# Mutations in a minibinder designed against ribonuclease VapC

The target was ribonuclease VapC from Pseudomonadota, a PIN-domain toxin of bacterial toxin–antitoxin systems.

Target sequence, which may represent a single domain: MTIFFDTNVLVYAQGPGIKGDKARQALTDGGVISVQVVNEFANVLRRKFRLEWNIVAAAVADVRELFDSIRPVDIETHEAAIALAEAHGFSFYDSLIVASALQAGCETLLTEDLQAGRRIDSLVVVNPFAADR

Starting minibinder, 65 residues: SVQQRFSRVFWRTLRTAKRRGFSREEREEWLELIRELDRRLAESDDADAPFADFARRFAEFLARQ

The two are predicted to dock like this:
């Protein structure tokens, strides 16, 4: 079973409470991310958490070191994302995440976003935070 | 901030766990240390003691490995 992590899983993993715990458990089981996920993570730390760039850079470096390879976002991913956005009505950036997960051969996309249980080809969207207390 | 300290602790100790090749059981024990840190931070306005206790307990955990 190959899992692709959306950005919100990484953000929750460094935060408190039950959602943090669930995200941290998911990350220890391993999985896949893309450069877009890393870029969005940096943006969240900068914009929402107001962290200075040296702190953002250190956190991003730690995330990069956890994954043996991080998938690029190339022209093939871009073209697939456009097709997904047209076919499913996703936002373009959500479509890039889905395209990356499909190209990696992942069976599961873990995210709080997108409709849980939705299937796109071989990929199932799962909200690891749903049905919690 | 307390959230910045927690974030740094989580990512750095997860990186240690990966570099050391923690077993499933060792990862579960590390997760329990993180849960206790999270709980104590929620219970107290003084963050220093929970972080110091976590650092001591994680170091003891690593020494046992």

The site on the target was largely helical. It combined nonpolar residues, including L10, A13, L27, V63 and L66, with polar Q14 and T28 and a loop running from G15 to G17. Target D21 and R24 supplied charges on one helix, and D62 and E65 on another. The binder met this surface with its first two helices.

All structures and outcomes here were computed, and no measurement of affinity supports them. Each trial introduced one or more mutations into the incumbent, the best design up to that point, and was judged against it.

## Trial 1: F6->L and D38->G

In the starting design, binder F6 on helix 1 packed against target Q14 and R24. Binder D38 on helix 2 lay against target P16 and hydrogen-bonded to the backbone of G17. Replacing them with leucine and glycine was computed to be strongly unfavorable, and the starting design remained the incumbent.

Binder L6 shifted to target G15 and P16, while G38 only grazed P16. The salt bridge from binder R35 to target D21 also disappeared. Removing both an aromatic face and a hydrogen-bond acceptor probably loosened this end of the interface, although the cost could not be divided between them.

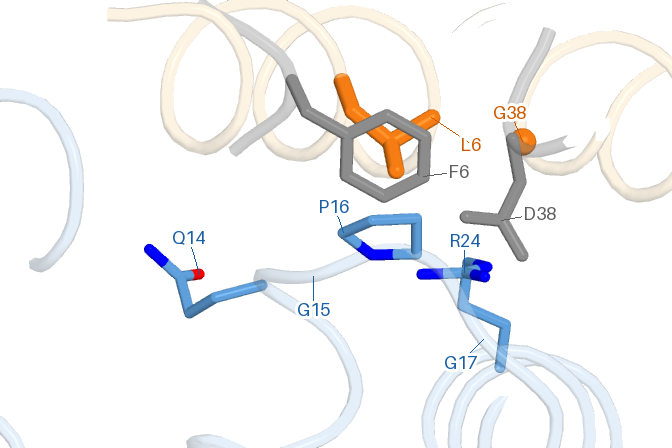
F6->L and D38->G are shown with target Q14, G15, P16, G17 and R24, with old side chains in gray, new ones in orange and target residues in blue. Throughout, dashed lines are the polar contacts of just the one model drawn; a bond that most other predictions lack is treated as absent in the text.

## Trial 2: W30->F

Binder W30, on helix 2, made only marginal contact with target T28. Phenylalanine in its place was computed to be favorable, and this design became the incumbent.

Binder F30 packed against target T28, as did binder F22 from the nearby loop, and binder W11 gained contact with target A13. The smaller ring may have let the binder settle more closely against the target.

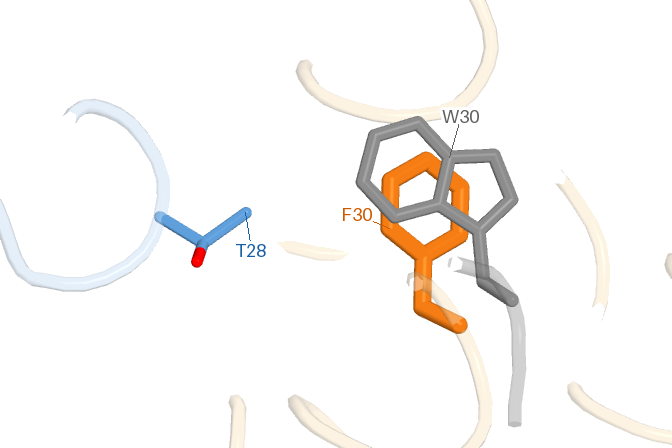
W30->F is shown with target T28.

## Trial 3: E25->A

Binder E25, on helix 2, had no persistent contact with the target. Its mutation to alanine was computed to be neutral and was not kept.

Binder A25 likewise stayed clear of the target. Both residues suit a helix, and the charge apparently mattered little away from the interface.

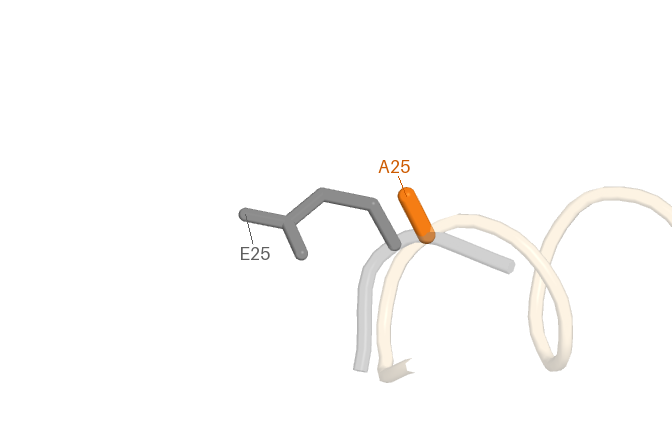
E25->A is shown, with no target residue near enough to be drawn.

## Trial 4: Q3->Y

Near the start of helix 1, binder Q3 hydrogen-bonded to the backbone of target Q14. With tyrosine here, the computed result was essentially unchanged, so the incumbent stood.

Binder Y3 rested against target P16 instead, while contacts from binder F10 to target A13 and from binder F22 to target T28 lapsed. Aromatic rings pack well on proline, which may have offset these losses and that of the hydrogen bond.

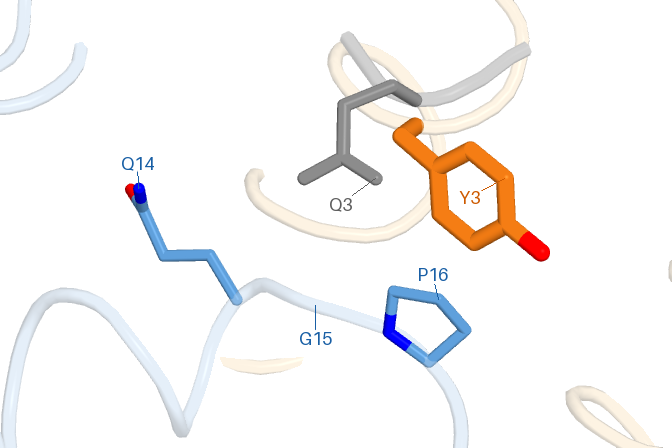
Q3->Y is shown with target Q14, G15 and P16.

## Trial 5: F6->L and D38->S

Binder F6, against target Q14 and R24, was again changed to leucine. Binder D38, which engaged target P16 and the G17 backbone, became serine. The pair was computed to be highly unfavorable and was discarded.

Both new side chains merely brushed the target, and binder W11 lost its packing against target A13 and Q14. Serine can form hydrogen bonds, but it is short and uncharged, and it did not reproduce the bond to target G17. As in trial 1, neither mutation could be blamed separately.

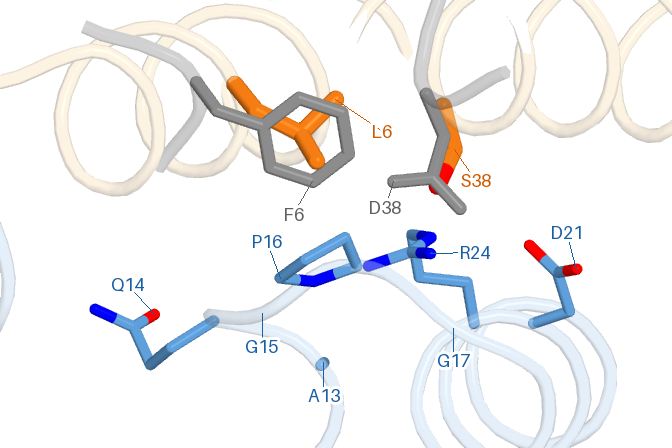
D38->S and F6->L are shown with target A13, Q14, G15, P16, G17, D21 and R24.

## Trial 6: F22->T

Binder F22, in the loop between helices 1 and 2, packed against target T28. Threonine was computed to make little difference and was not adopted.

Binder T22 made no lasting target contact. The ring's contribution therefore seemed dispensable, perhaps because other binder residues also covered target T28.

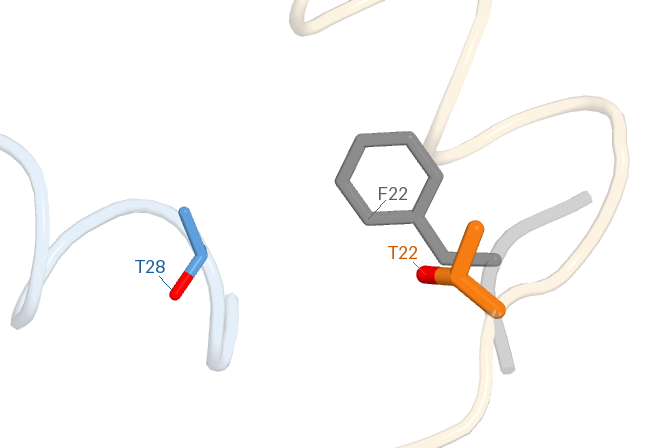
F22->T is shown with target T28.

## Trial 7: Q3->V and R35->Q

Binder Q3 bonded to the backbone of target Q14, and binder R35 on helix 2 packed against target D21 and formed a salt bridge with it. The change to valine and glutamine, respectively, was computed to be unfavorable, leaving the incumbent in place.

Binder V3 scarcely reached target F49. Binder Q35 kept contact with target D21 through a neutral hydrogen bond, and binder D38 now lay close to that same aspartate. Losing a positive charge near two carboxylates was a plausible cause, especially as position 3 had tolerated tyrosine, but valine may also have contributed.

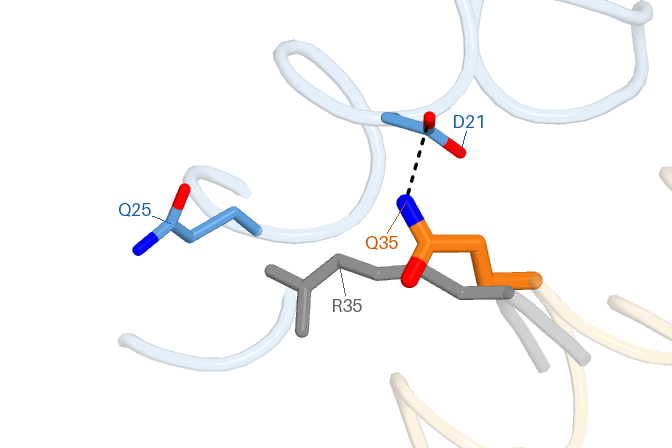
R35->Q is shown with target D21 and Q25.

## Trial 8: W11->R and E25->A

Binder W11, on helix 1, packed against target L10, A13, Q14, L27, D62, V63 and L66 and hydrogen-bonded to Q14. It was changed to arginine, while binder E25, which touched nothing consistently, became alanine. The combination was computed to be about neutral and was not carried forward.

Binder R11 retained a hydrogen bond to target Q14, packed against A59 and D62, and formed a salt bridge with D62. Binder A25 remained out of contact. The new charge pair may have compensated for the lost nonpolar packing, so extensive contacts had not made the tryptophan irreplaceable.

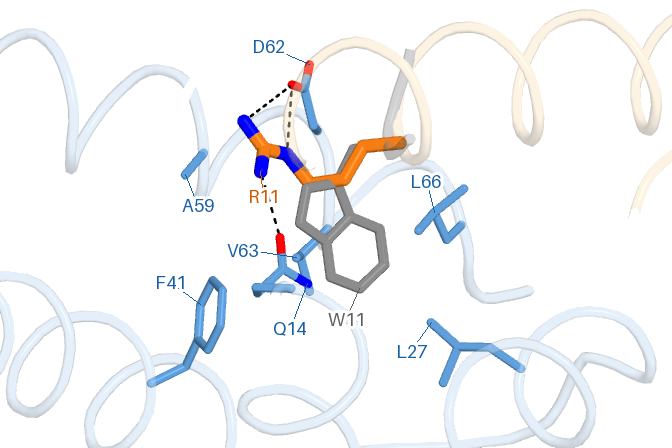
W11->R is shown with target Q14, L27, F41, A59, D62, V63 and L66.

## Trial 9: K18->F

Late in helix 1, binder K18 donated a hydrogen bond to the backbone of target L66. Phenylalanine brought no appreciable computed change, and lysine was retained.

Binder F18 packed against target T28 and L66, and binder R15 also gained contact with L66. Elsewhere, binder S7 lost a hydrogen bond to target Q14. Added packing appeared roughly to balance the lost polar contacts.

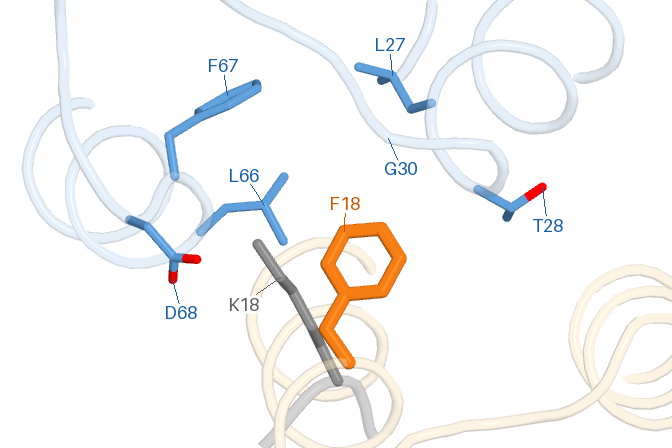
K18->F is shown with target L27, T28, G30, L66, F67 and D68.

## Trial 10: F6->W and R35->H

Binder F6, lying against target Q14 and R24, became tryptophan, and binder R35, paired with target D21, became histidine. Together they were computed to be markedly unfavorable, and neither was kept.

Binder W6 touched the same target residues as phenylalanine had. Binder H35, shorter than arginine and usually uncharged, made only a hydrogen bond to target D21. Loss of the salt bridge was a likely factor, as in trial 7. The contacts did not explain the greater penalty here, and a poor fit of the larger ring remained possible.

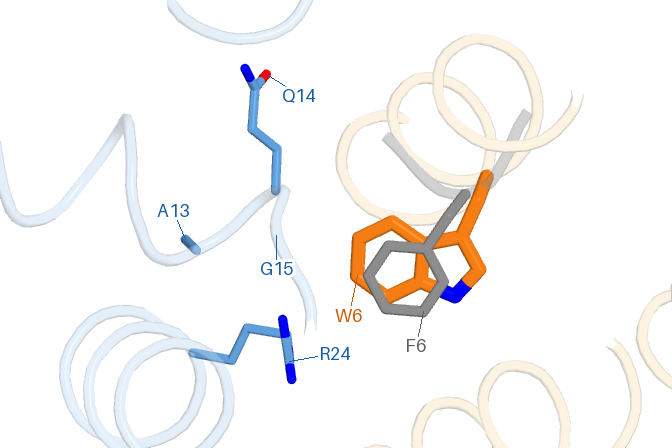
F6->W is shown with target A13, Q14, G15 and R24.

## Trial 11: Q4->F and R15->G

On helix 1, binder Q4 packed against target L51, and binder R15 lay along target E65 in a salt bridge. Phenylalanine at 4 with glycine at 15 was computed to be roughly neutral, and the incumbent was unchanged.

Binder F4 contacted both L51 and I55 of the target, whereas G15 hardly touched target L66. Binder R12 gained packing against target D62. The added nonpolar contact may have paid for the missing salt bridge and glycine's low helix propensity, or both mutations may have mattered little.

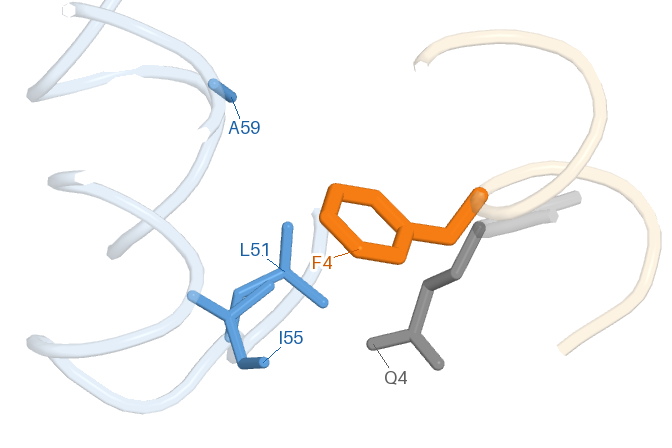
Q4->F is shown with target L51, I55 and A59.

## Trial 12: D38->E and R40->Q

Binder D38 packed against target P16 and bonded to the G17 backbone, while binder R40, also on helix 2, had no regular target contact. Glutamate at 38 with glutamine at 40 was computed to be favorable. The design became the incumbent, carrying both mutations along with W30->F.

Binder E38 kept the bond to target G17 and added a salt bridge with target R24; binder Q40 remained off the interface. Along helix 1, binder R12 gained contact with target D62 and binder L14 with target L27, while binder F6 stopped packing against target Q14. The extra methylene probably let the carboxylate reach both partners, but an indirect benefit from R40->Q could not be excluded.

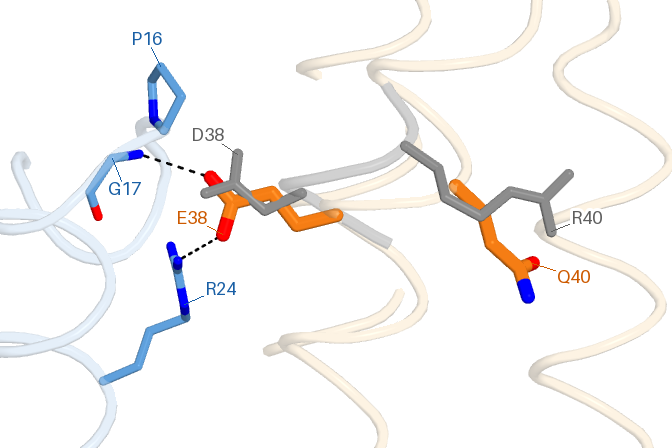
D38->E and R40->Q are shown with target P16, G17 and R24.

## Trial 13: F10->W and F30->H

Binder F10, on helix 1, packed against target R24 and L27, and binder F30 against target T28. Mutating them to tryptophan and histidine left the computed outcome about level, so both phenylalanines stayed.

Binder W10 preserved the existing contacts and added target A13, while binder H30 lost steady contact with the target. Position 10 apparently had room for a larger ring. Either a gain there masked a loss at 30, or direct contact with target T28 was only part of the benefit in trial 2.

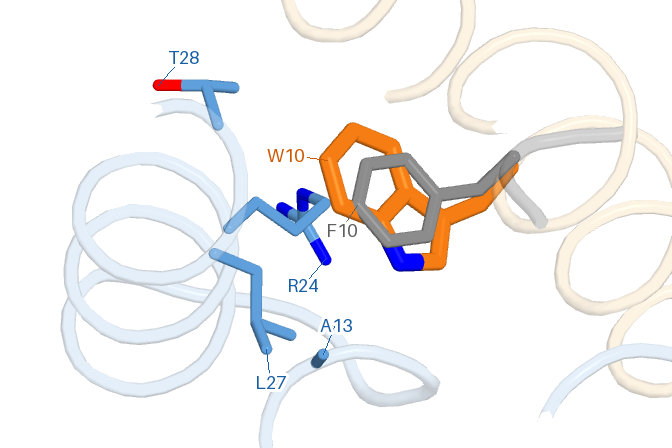
F10->W is shown with target A13, R24, L27 and T28.

## Trial 14: F6->L

Binder F6 now packed against target R24 alone. Leucine, introduced this time without a second mutation, was computed to be unfavorable and was rejected.

Binder L6 held no consistent target contact, and binder W11 lost its packing against target Q14. A flat ring probably suited the arginine side chain better than a branched aliphatic group did. The larger penalties in trials 1 and 5 suggested an additional cost from shortening residue 38, although those trials used earlier incumbents.

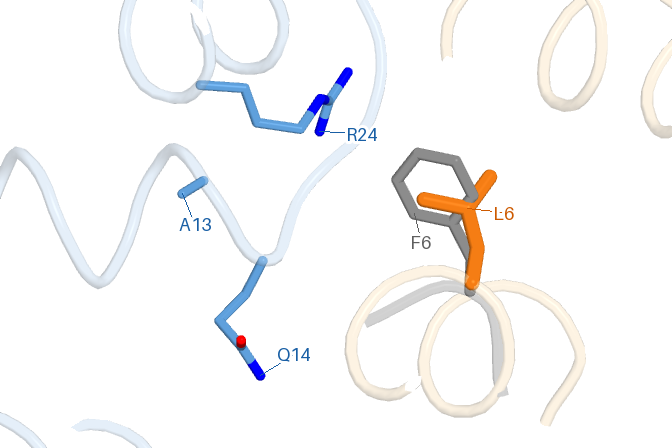
F6->L is shown with target A13, Q14 and R24.

## Trial 15: F10->D

Binder F10, resting against target R24 and L27, was replaced by aspartate. This was computed to be severely unfavorable, and the incumbent was retained.

The complex could not be modelled reliably, so no new contacts could be assigned. Despite the nearby target R24, a short carboxylate was probably a poor substitute for a ring covering target L27 and would be costly to bury. The tolerance of tryptophan in trial 13 fitted a need for nonpolar bulk.

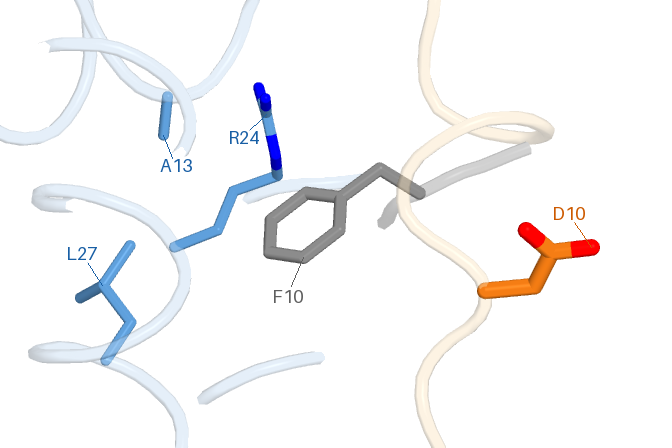
F10->D is shown with target A13, R24 and L27.

## Trial 16: S7->N and K18->F

Binder S7, on helix 1, packed against target Q14 and bonded to its backbone, while binder K18 bonded to the backbone of target L66. Asparagine at 7 with phenylalanine at 18 was computed to be neither favorable nor unfavorable, and the pair was set aside.

Binder N7 reproduced both interactions with target Q14, and binder F18 packed against target T28, G30 and L66. Binder W11 lost packing against target L10 and Q14. Asparagine seemed compact enough to fill serine's role, and position 18 again accepted a ring.

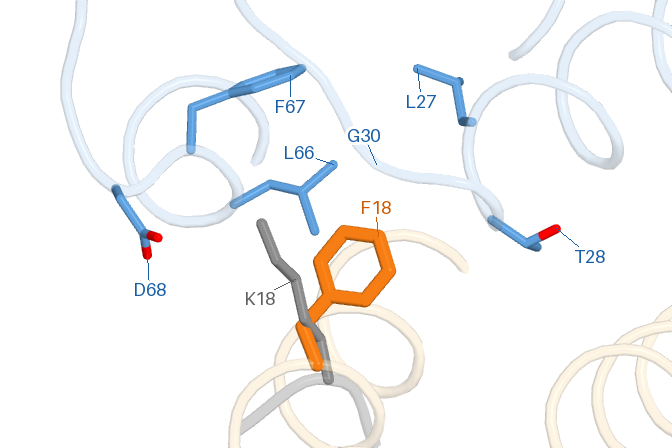
K18->F is shown with target L27, T28, G30, L66, F67 and D68.

## Trial 17: S7->R

Binder S7, hydrogen-bonded to the backbone of target Q14 and packed against that residue, was changed to arginine. The mutation was computed to be unfavorable, and serine was kept.

Binder R7 still touched target Q14 but lacked the backbone bond. Binder R8 also lost its salt bridge with target D62, and binder W11 and L14 lost contact with target A13 and L27, respectively. Unlike serine or asparagine, the long side chain may have disturbed the seating of helix 1.

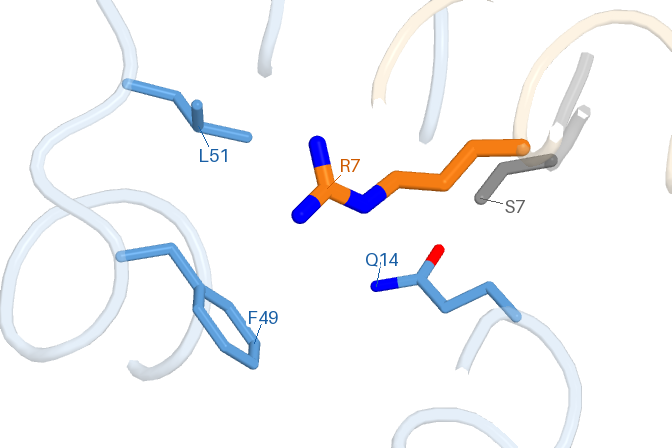
S7->R is shown with target Q14, F49 and L51.

## The final design

The best design overall came from trial 12 and carried W30->F, D38->E and R40->Q. It was computed to be far more favorable than the starting design, and its interface was predicted with confidence.

Final sequence: SVQQRFSRVFWRTLRTAKRRGFSREEREEFLELIRELERQLAESDDADAPFADFARRFAEFLARQ

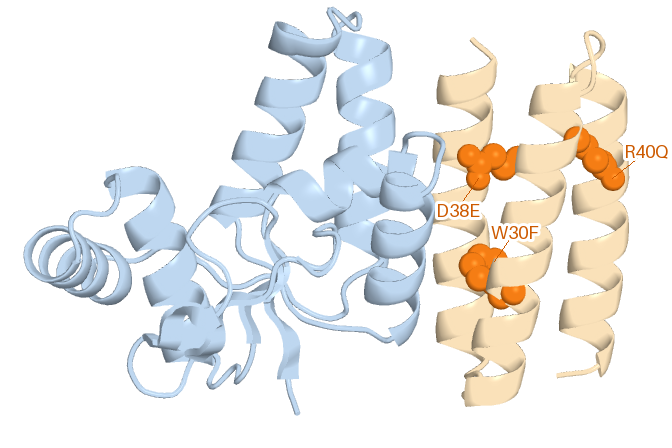
The final complex is shown with the target in pale blue, the binder in pale orange and side chains that differ from the start as orange spheres.

## What the target wants from a binder

The predictions favored aromatic residues on helix 1 against target R24 and L27: phenylalanine at binder position 6, and phenylalanine or possibly tryptophan at 10. Binder W11 and L14 covered the adjoining nonpolar surface, although arginine at 11 was tolerated when it paired with target D62. Position 7 suited a small polar residue able to bond to the backbone of target Q14.

On helix 2, the predictions favored phenylalanine over tryptophan at 30, beside target T28. They also pointed to arginine at 35 for target D21 and glutamate at 38 for target R24 and the G17 backbone, though both preferences rested on paired mutations. Binder positions 18, 22 and 25 tolerated the changes tried, as did position 3 with tyrosine and positions 4 and 15 when changed together.

The clearest mutations to avoid were aspartate at binder position 10, leucine at 6 and arginine at 7. Every design that removed the positive charge at 35 or shortened the side chain at 38 was also computed to be unfavorable, always in combination with another mutation.